A serine in a surface loop of factor H binding protein, a target from Pseudomonadota, formed hydrogen bonds with three different residues of the 67-residue minibinder that began this series. All structures and outcomes here were computed, with no affinity measurements behind them.

Target: MNRTAFCCLSLTTALILTACSSGGGGVAADIGAGLADALTAPLDHKDKGLQSLTLDQSVRKNEKLKLAAQGAEKTYGNGDSLNTGKLKNDKVSRFDFIRQIEVDGQLITLESGEFQVYKQSHSALTAFQTEQIQDSEHSGKMVAKRQFRIGDIAGEHTSFDKLPEGGRATYRGTAFGSDDAGGKLTYTIDFAAKQGNGKIEHLKSPELNVDLAAADIKPDGKRHAVISGSVLYNQAEKGSYSLGIFGGKAQEVAGSAEVKTVNGIRHIGLAAKQ

Starting binder: MSRRGRLSFFQLLLRRAKRLFEEGEEDENIRYYIDLLLFYGQNGLNVSEDDFEEFMRFRERFERRRR

Predicted complex (target, then binder):
């Protein structure tokens, strides 16, 4: 029985692998190698970019996070690793998600929507576009609620003590948020001054262009190099941003911004590289 | 819940938070549920004023215990 079931599964797997290798490999790899492989494949040190991301803020200790894409699914707990090596660099990768908790022996879905991952060579960040939440009265009933938030910002942190001693670097990349992944981040660091500044442009939902005010690089509690500063709209402070510096040569920045708008606080994921 | 015997989702979370508090659970773990209760109390339909006030009294007790 086990060998017959294994053979049936192996035949199905071999058919998919045969199609991937026989001549449609690029197309089959695009369809199955990205999102589904992030959920199912083991880590491969030959993959490009950041190979794994430990989920902490994305799934808390009392939670389970179920991700699904392209016919694959996997459930994650706090401290589990996502295989980011299989994801495309410098793009938002999108999974369906369900967040669950167990309360008094009952498994309850808290929220569902789209889980987003943006990964670079040395860093990645996660975000959640929630579309539904658990009804406050009836367990098992979901109600519409749209909310966007940043989860984990992680990677190969640059030590404050190992920052370049001088020179300037310009980082270019992406700002993304609710229904918008077309924003442009430009950030400049002066390593002699240990200071950075930048801007976010081309966010469209709704339109937003802001400056990231000059701010000092400081060590955090683990002595990672971090930057926290103000977001300026038309020269007025409307929010705050934070960036981590990542890579052994400070190649990347990643973080988030919060901007006060007439419609509430807008949360923005930030990632850029030299 | 008297006649039905079934707790609402909000009441279930609050009971869980209160039990963890009485059992001496770590503050971080209790705060997780307090944050959920705040979210659902502010954004949820059909959370009664009495239930939300009971949550707020519990939250005050939790905050007061801190040293």

That serine, target Ser136, bonded to the backbones of binder Phe9 and Phe10 in helix 1 and Tyr40 in helix 2. Nearby, the target's strands presented hydrophobic Ile101, Ile108, Leu110 and Ile133, while its loops carried acidic Asp104 and Glu137. Each variant was compared with the incumbent, the best design up to that point.

## Variant 1: positions 9, 10 and 47

With Phe9 to Tyr, Phe10 to Ser and Val47 to Gln, the binder's predicted engagement was impaired. Tyr9 gained a hydrogen bond to target Ser139 but left Leu110, Ser10 lost the backbone bond to target Ser136, and loop position 47 remained peripheral. The new polar contact perhaps failed to repay the lost packing and backbone pairing.

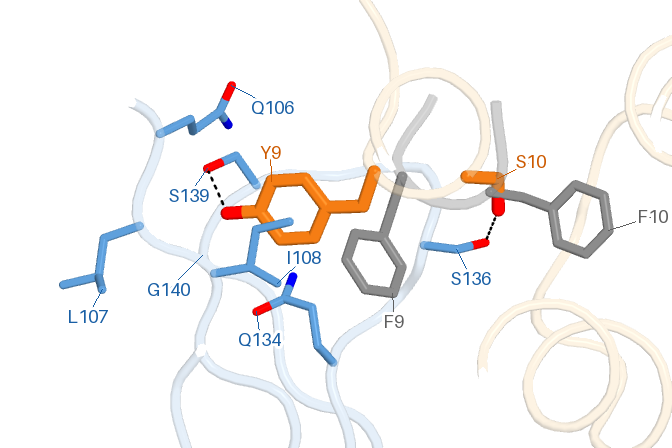
Phe9 to Tyr and Phe10 to Ser, with old side chains gray, new ones orange, and target residues including Ile108, Ser136 and Ser139 blue. Each close-up shows one of several predicted models, with close polar atoms joined by dashes; the description keeps to bonds found in a majority of the models.

## Variant 2: positions 4 and 15

For Arg4 to Leu and Arg15 to Trp, the prediction was, in a word, neutral. Loop residue 4, previously free, now lay against target Asp104. In helix 1, Trp15 only grazed that aspartate, where arginine had formed a salt bridge. Gain and loss may have cancelled, and neither substitution was kept.

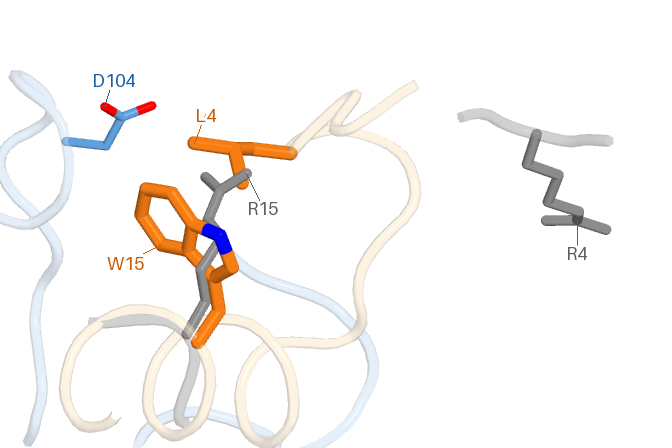
Arg15 to Trp and Arg4 to Leu beside target Asp104.

## Variant 3: positions 33 and 39

Tyr33 to Phe and Phe39 to Tyr, both in helix 2, were evaluated together, and the computed call was neutral. Position 33 stayed in light contact with target Asn62 and Ile101. Tyr39 kept the packing against target Ile133 and added a hydrogen bond to Gln147, which may have merely replaced bonds to water. The incumbent stood.

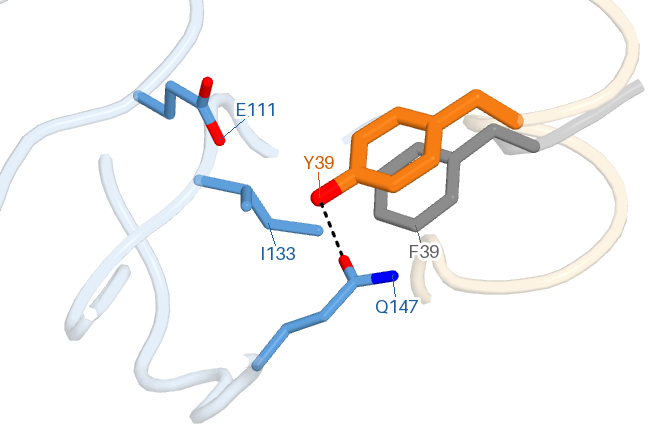
Phe39 to Tyr with target Glu111, Ile133 and Gln147.

## Variant 4: positions 8, 40 and 46

Owing to Ser8 to Asp, Tyr40 to Thr and Asn46 to Tyr, the modelled complex weakened greatly, and the binder could not be placed reliably. Ser8 and Asn46 had touched target Glu137, while Tyr40 had covered target Leu110, Ile133 and Gln134. Repulsion between the new aspartate and that glutamate was one plausible cause, though no substitution was isolated.

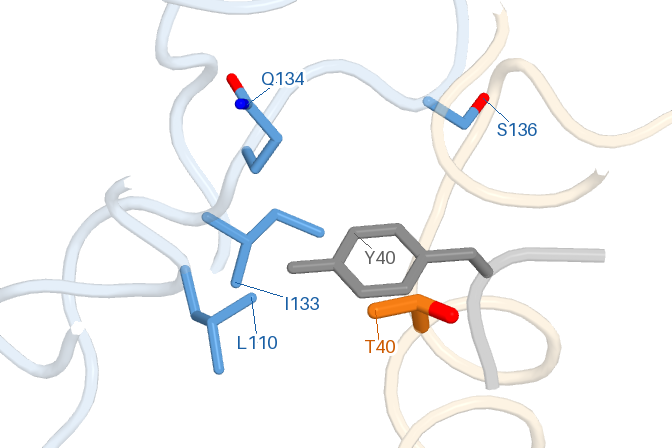
Tyr40 to Thr with target Leu110, Ile133, Gln134 and Ser136.

## Variant 5: positions 15 and 39

When the binder took on Arg15 to Met and Phe39 to Met, its expected engagement was preserved. Met15 gave up the salt bridge to target Asp104, and Met39 replaced the ring against target Ile133. This suggested that the bridge was dispensable and that a flexible hydrophobic chain could serve at 39. Neither was carried forward.

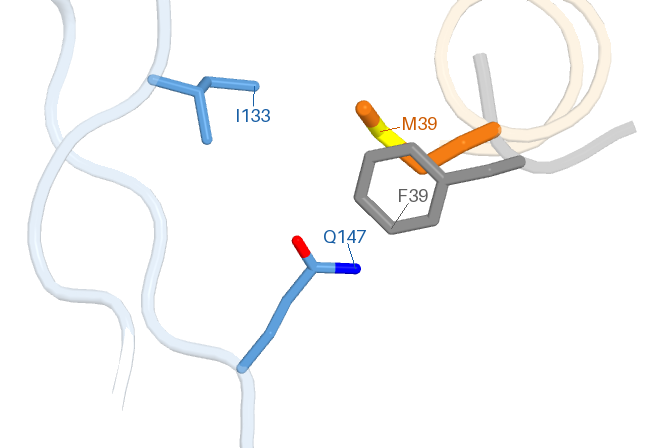
Phe39 to Met beside target Ile133 and Gln147.

## Variant 6: positions 12 and 36

The one-word forecast for Leu12 to Lys and Leu36 to Val was worse, and the binding geometry became uncertain. Leu12 in helix 1 had brushed target Val103, Asp104 and Ile108, and Leu36 in helix 2 had rested on target Leu110. A charge may have suited this largely nonpolar patch poorly, and valine is both shorter than leucine and less favorable in a helix.

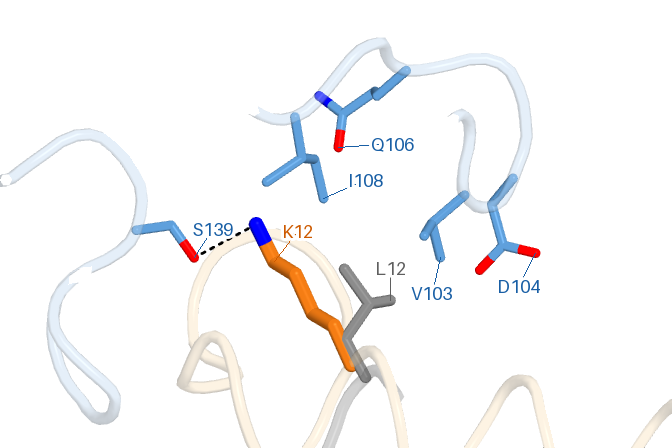
Leu12 to Lys near target Val103, Asp104 and Ile108.

## Variant 7: positions 40 and 43

Tyr40 to Ile and Asn43 to Asp were assessed as neutral for predicted binding. Ile40 only skimmed the surface tyrosine had covered, and loop residue Asp43 lost the hydrogen bond to target Lys145. New contacts elsewhere, from binder Tyr33 to target Asn62 and binder Phe39 to target Lys145, may have compensated. The incumbent remained.

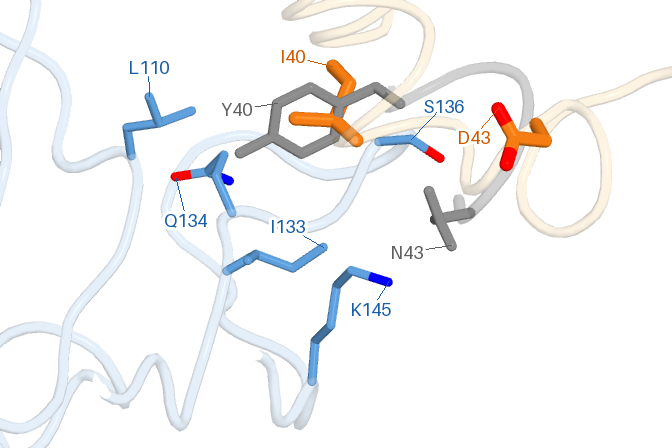
Tyr40 to Ile and Asn43 to Asp near target Leu110, Ile133 and Lys145.

## Variant 8: positions 12, 13 and 33

With Leu12 to Ser, Leu13 to Glu and Tyr33 to Phe, the predicted complex weakened sharply and had no dependable arrangement. Both leucines had lightly touched target Val103, with Leu13 also near target Ile101. Since Phe33 had been tolerated in variant 3, suspicion fell on the polar replacements, which might have disturbed the interface or the binder's own fold.

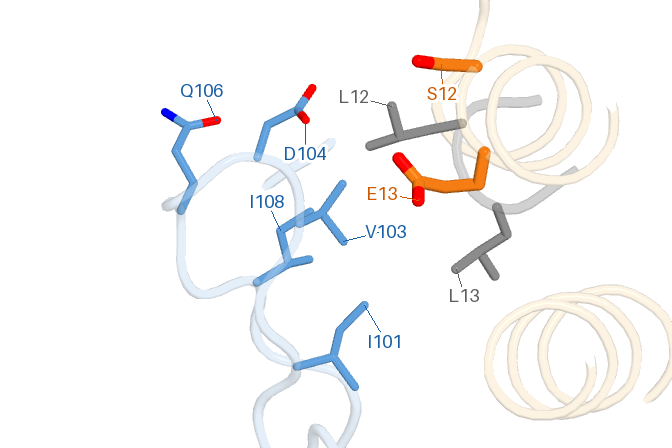
Leu12 to Ser and Leu13 to Glu near target Ile101, Val103 and Ile108.

## Variant 9: positions 12 and 36

Given Leu12 to Phe and Leu36 to Phe, engagement was predicted to be severely impaired. No trustworthy placement emerged. Both positions stayed hydrophobic, so shape was the likelier difficulty: rigid rings may not have fitted where the leucines had approached target Val103 and Leu110.

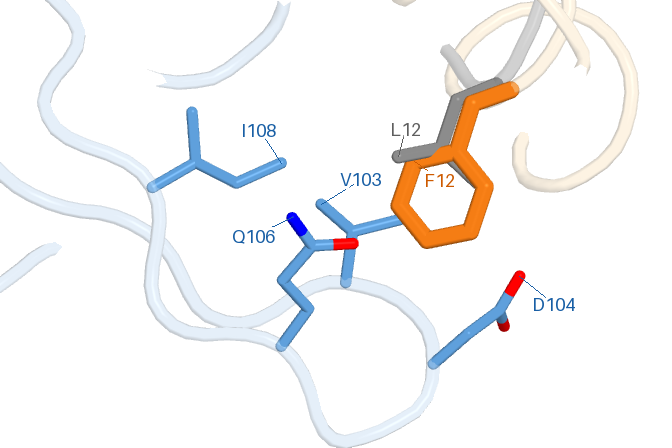
Leu12 to Phe, laid onto the earlier design's pose, near target Val103, Asp104 and Ile108.

## Variant 10: positions 15, 16 and 33

Summed up in a word, the prediction for Arg15 to Trp, Arg16 to His and Tyr33 to Phe was better. Trp15 traded the salt bridge for packing against target Asp104. Where Arg16 had made only glancing contact from helix 1, His16 settled on target Val103 and hydrogen-bonded to the backbone of Asp104. Phe33 closed onto target Asn62, and binder Tyr40 switched its hydrogen bond from the backbone of target Leu110 to that of Gln134.

Trp15 and Phe33 had each appeared in neutral variants, making the compact histidine a plausible contributor, but it was never tested alone. All three passed into the new incumbent.

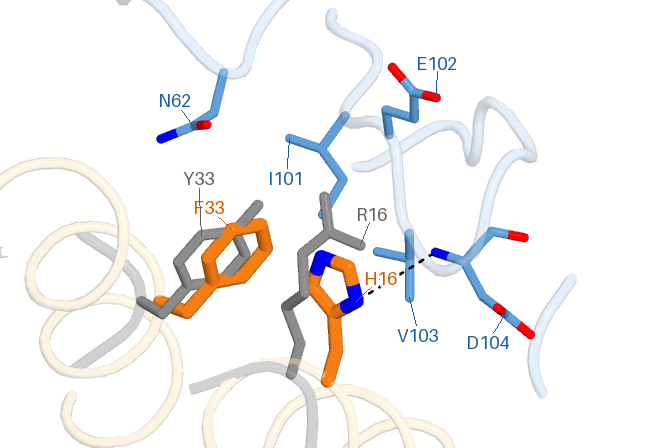
Arg16 to His and Tyr33 to Phe near target Asn62, Val103 and Asp104.

## Variant 11: positions 10, 29 and 46

Phe10 to Met, Asn29 to Asp and Asn46 to Asp were evaluated, and the computed call was unfavorable. Met10 kept the backbone bond to target Ser136, and position 29 in helix 2 still grazed target Asn62. Loop residue Asp46 stayed against target Glu137 but brought its charge close to target Asp135, suggesting repulsion from this acidic loop.

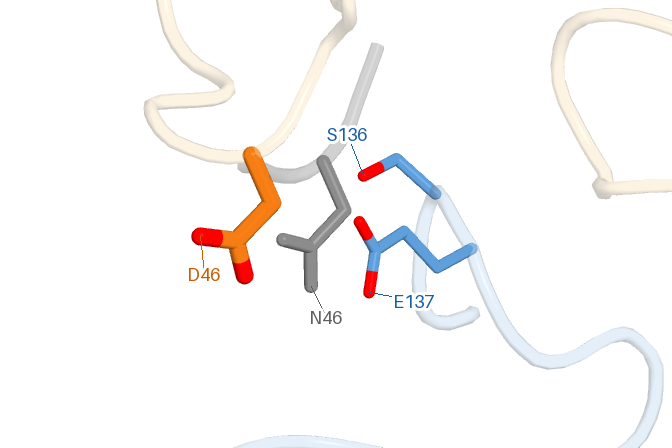
Asn46 to Asp beside target Ser136 and Glu137.

## Variant 12: positions 6, 16 and 29

Following Arg6 to Gly, His16 to Lys and Asn29 to Asp, the modelled complex weakened. Lys16 still lay on target Val103 but lacked histidine's bond to the Asp104 backbone, a possible cause. Loop position 6 made no lasting contact in either form. Asp29 remained marginal, although its presence in both this variant and the preceding one left it under suspicion.

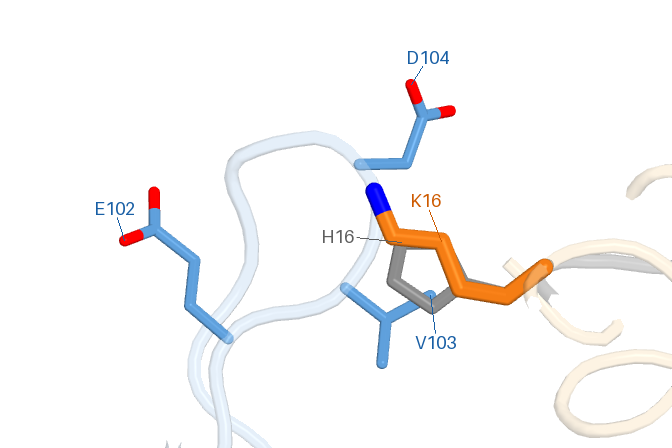
His16 to Lys with target Glu102, Val103 and Asp104.

## Variant 13: positions 36, 40 and 45

Once the binder took on Leu36 to Ile, Tyr40 to Asn and Leu45 to Gln, its expected engagement was greatly impaired, and its position was unresolved. Leu36 and Tyr40 had both packed against target Leu110, while the Leu45 backbone had bonded to target Ser136. Two polar amides and a reshaped side chain probably matched the hydrophobic strands poorly.

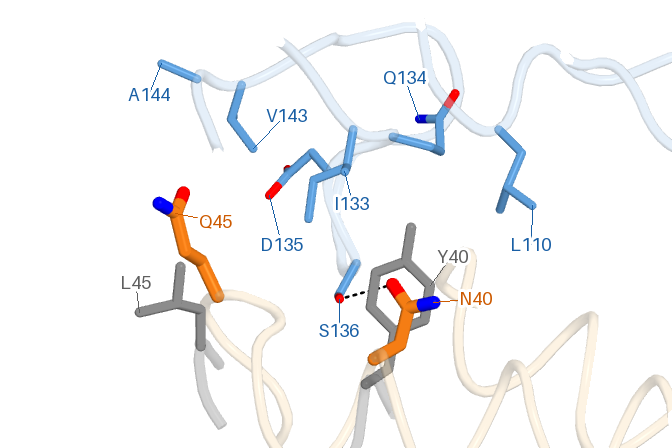
Tyr40 to Asn and Leu45 to Gln near target Leu110, Ile133 and Ser136.

## Variant 14: positions 9 and 40

For Phe9 to Ala and Tyr40 to His, the forecast in brief was far worse, with no reliable model of the complex. Phe9 had spanned target Ile108, Leu110, Gln134 and Ser136, and Tyr40 had shared the last three. A methyl group and a smaller, more polar ring presumably left much of that surface uncovered.

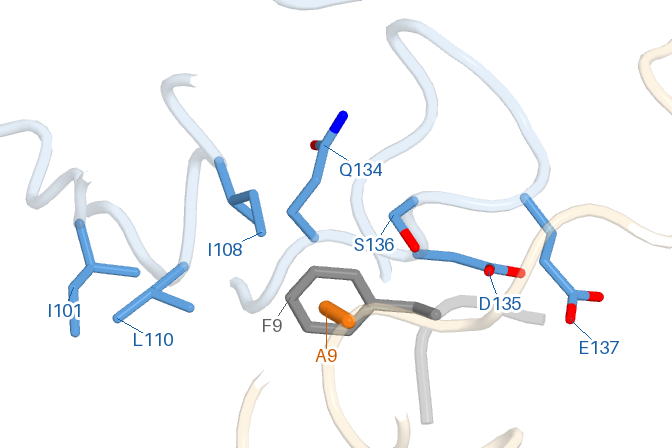
Phe9 to Ala near target Ile108, Leu110, Gln134 and Ser136.

## Variant 15: positions 43 and 45

Asn43 to Ser and Leu45 to Phe were evaluated together, and the predicted effect on binding was favorable. Leu45 had offered a backbone bond to target Ser136, whereas Phe45 spread across target Ile133, Ser136 and Lys145. Ser43 held that lysine through its backbone. Binder Phe9 also reached target Ser139, though Tyr40 left target Leu110. The broad ring may have extended the hydrophobic interface into the binder's loop, but the two effects were not separated. This variant became the incumbent.

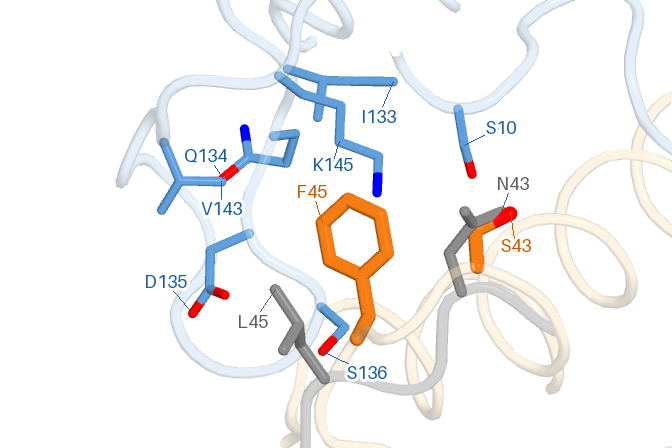
Leu45 to Phe and Asn43 to Ser, with the earlier binder laid onto the variant's pose, near target Ile133, Ser136 and Lys145.

## Variant 16: positions 15, 16 and 45

Owing to Trp15 to Arg, His16 to Arg and Phe45 to Leu, all reversions, the predicted complex weakened greatly. Arg15 regained its salt bridge to target Asp104, but Arg16 lost the bond to that residue's backbone, and Leu45 retained only target Ile133. The result supported the joint value of the three replaced residues without ranking them.

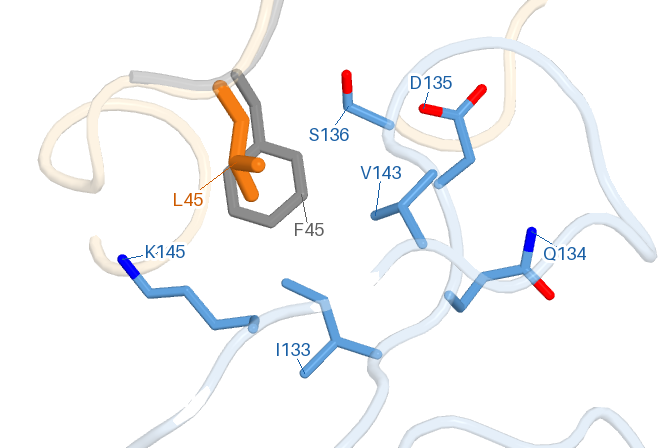
Phe45 to Leu near target Ile133, Ser136 and Lys145.

## What the predictions favored

The best design was variant 15, predicted to bind far better than the start and with a confidently modelled interface. It carried Arg15 to Trp, Arg16 to His, Tyr33 to Phe, Asn43 to Ser and Leu45 to Phe.

Final binder: MSRRGRLSFFQLLLWHAKRLFEEGEEDENIRYFIDLLLFYGQSGFNVSEDDFEEFMRFRERFERRRR

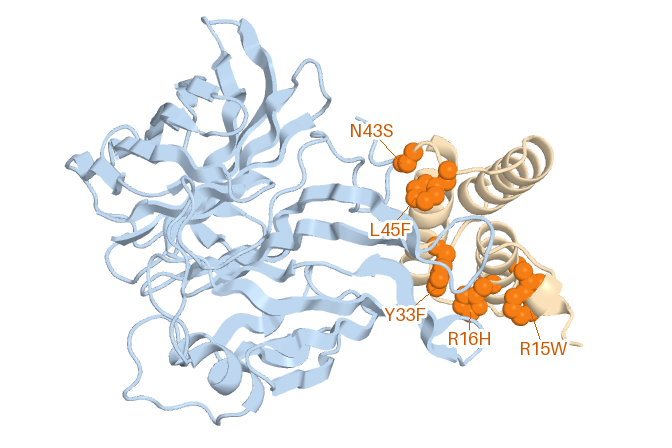
The final complex, with the target pale blue, the binder pale orange and side chains that differ from the start as orange spheres.

The predictions favored hydrophobic cover for target Ile108, Leu110 and Ile133, supplied by binder Phe9, Leu36, Phe39 and Phe45, together with backbone bonds from positions 9 and 10 to target Ser136. Position 39 also accepted methionine or tyrosine. Position 40 tolerated isoleucine in place of tyrosine, whereas threonine, asparagine and histidine appeared only in much poorer variants. Target Val103 and Asp104 were best met by binder Trp15 and His16, combining packing with a hydrogen bond to the target backbone. Binder Phe33 and the unvaried Tyr32 laid rings against target Asn62, and binder Ser43 bonded to target Lys145.

The predictions disfavored acidic residues at binder positions 8 and 46, near target Glu137, and possibly at 29. They also disfavored replacing Phe9 or the leucines at 12, 13 and 36, even where those leucines made little contact with the target. Because every variant combined substitutions, each of these preferences remained an inference.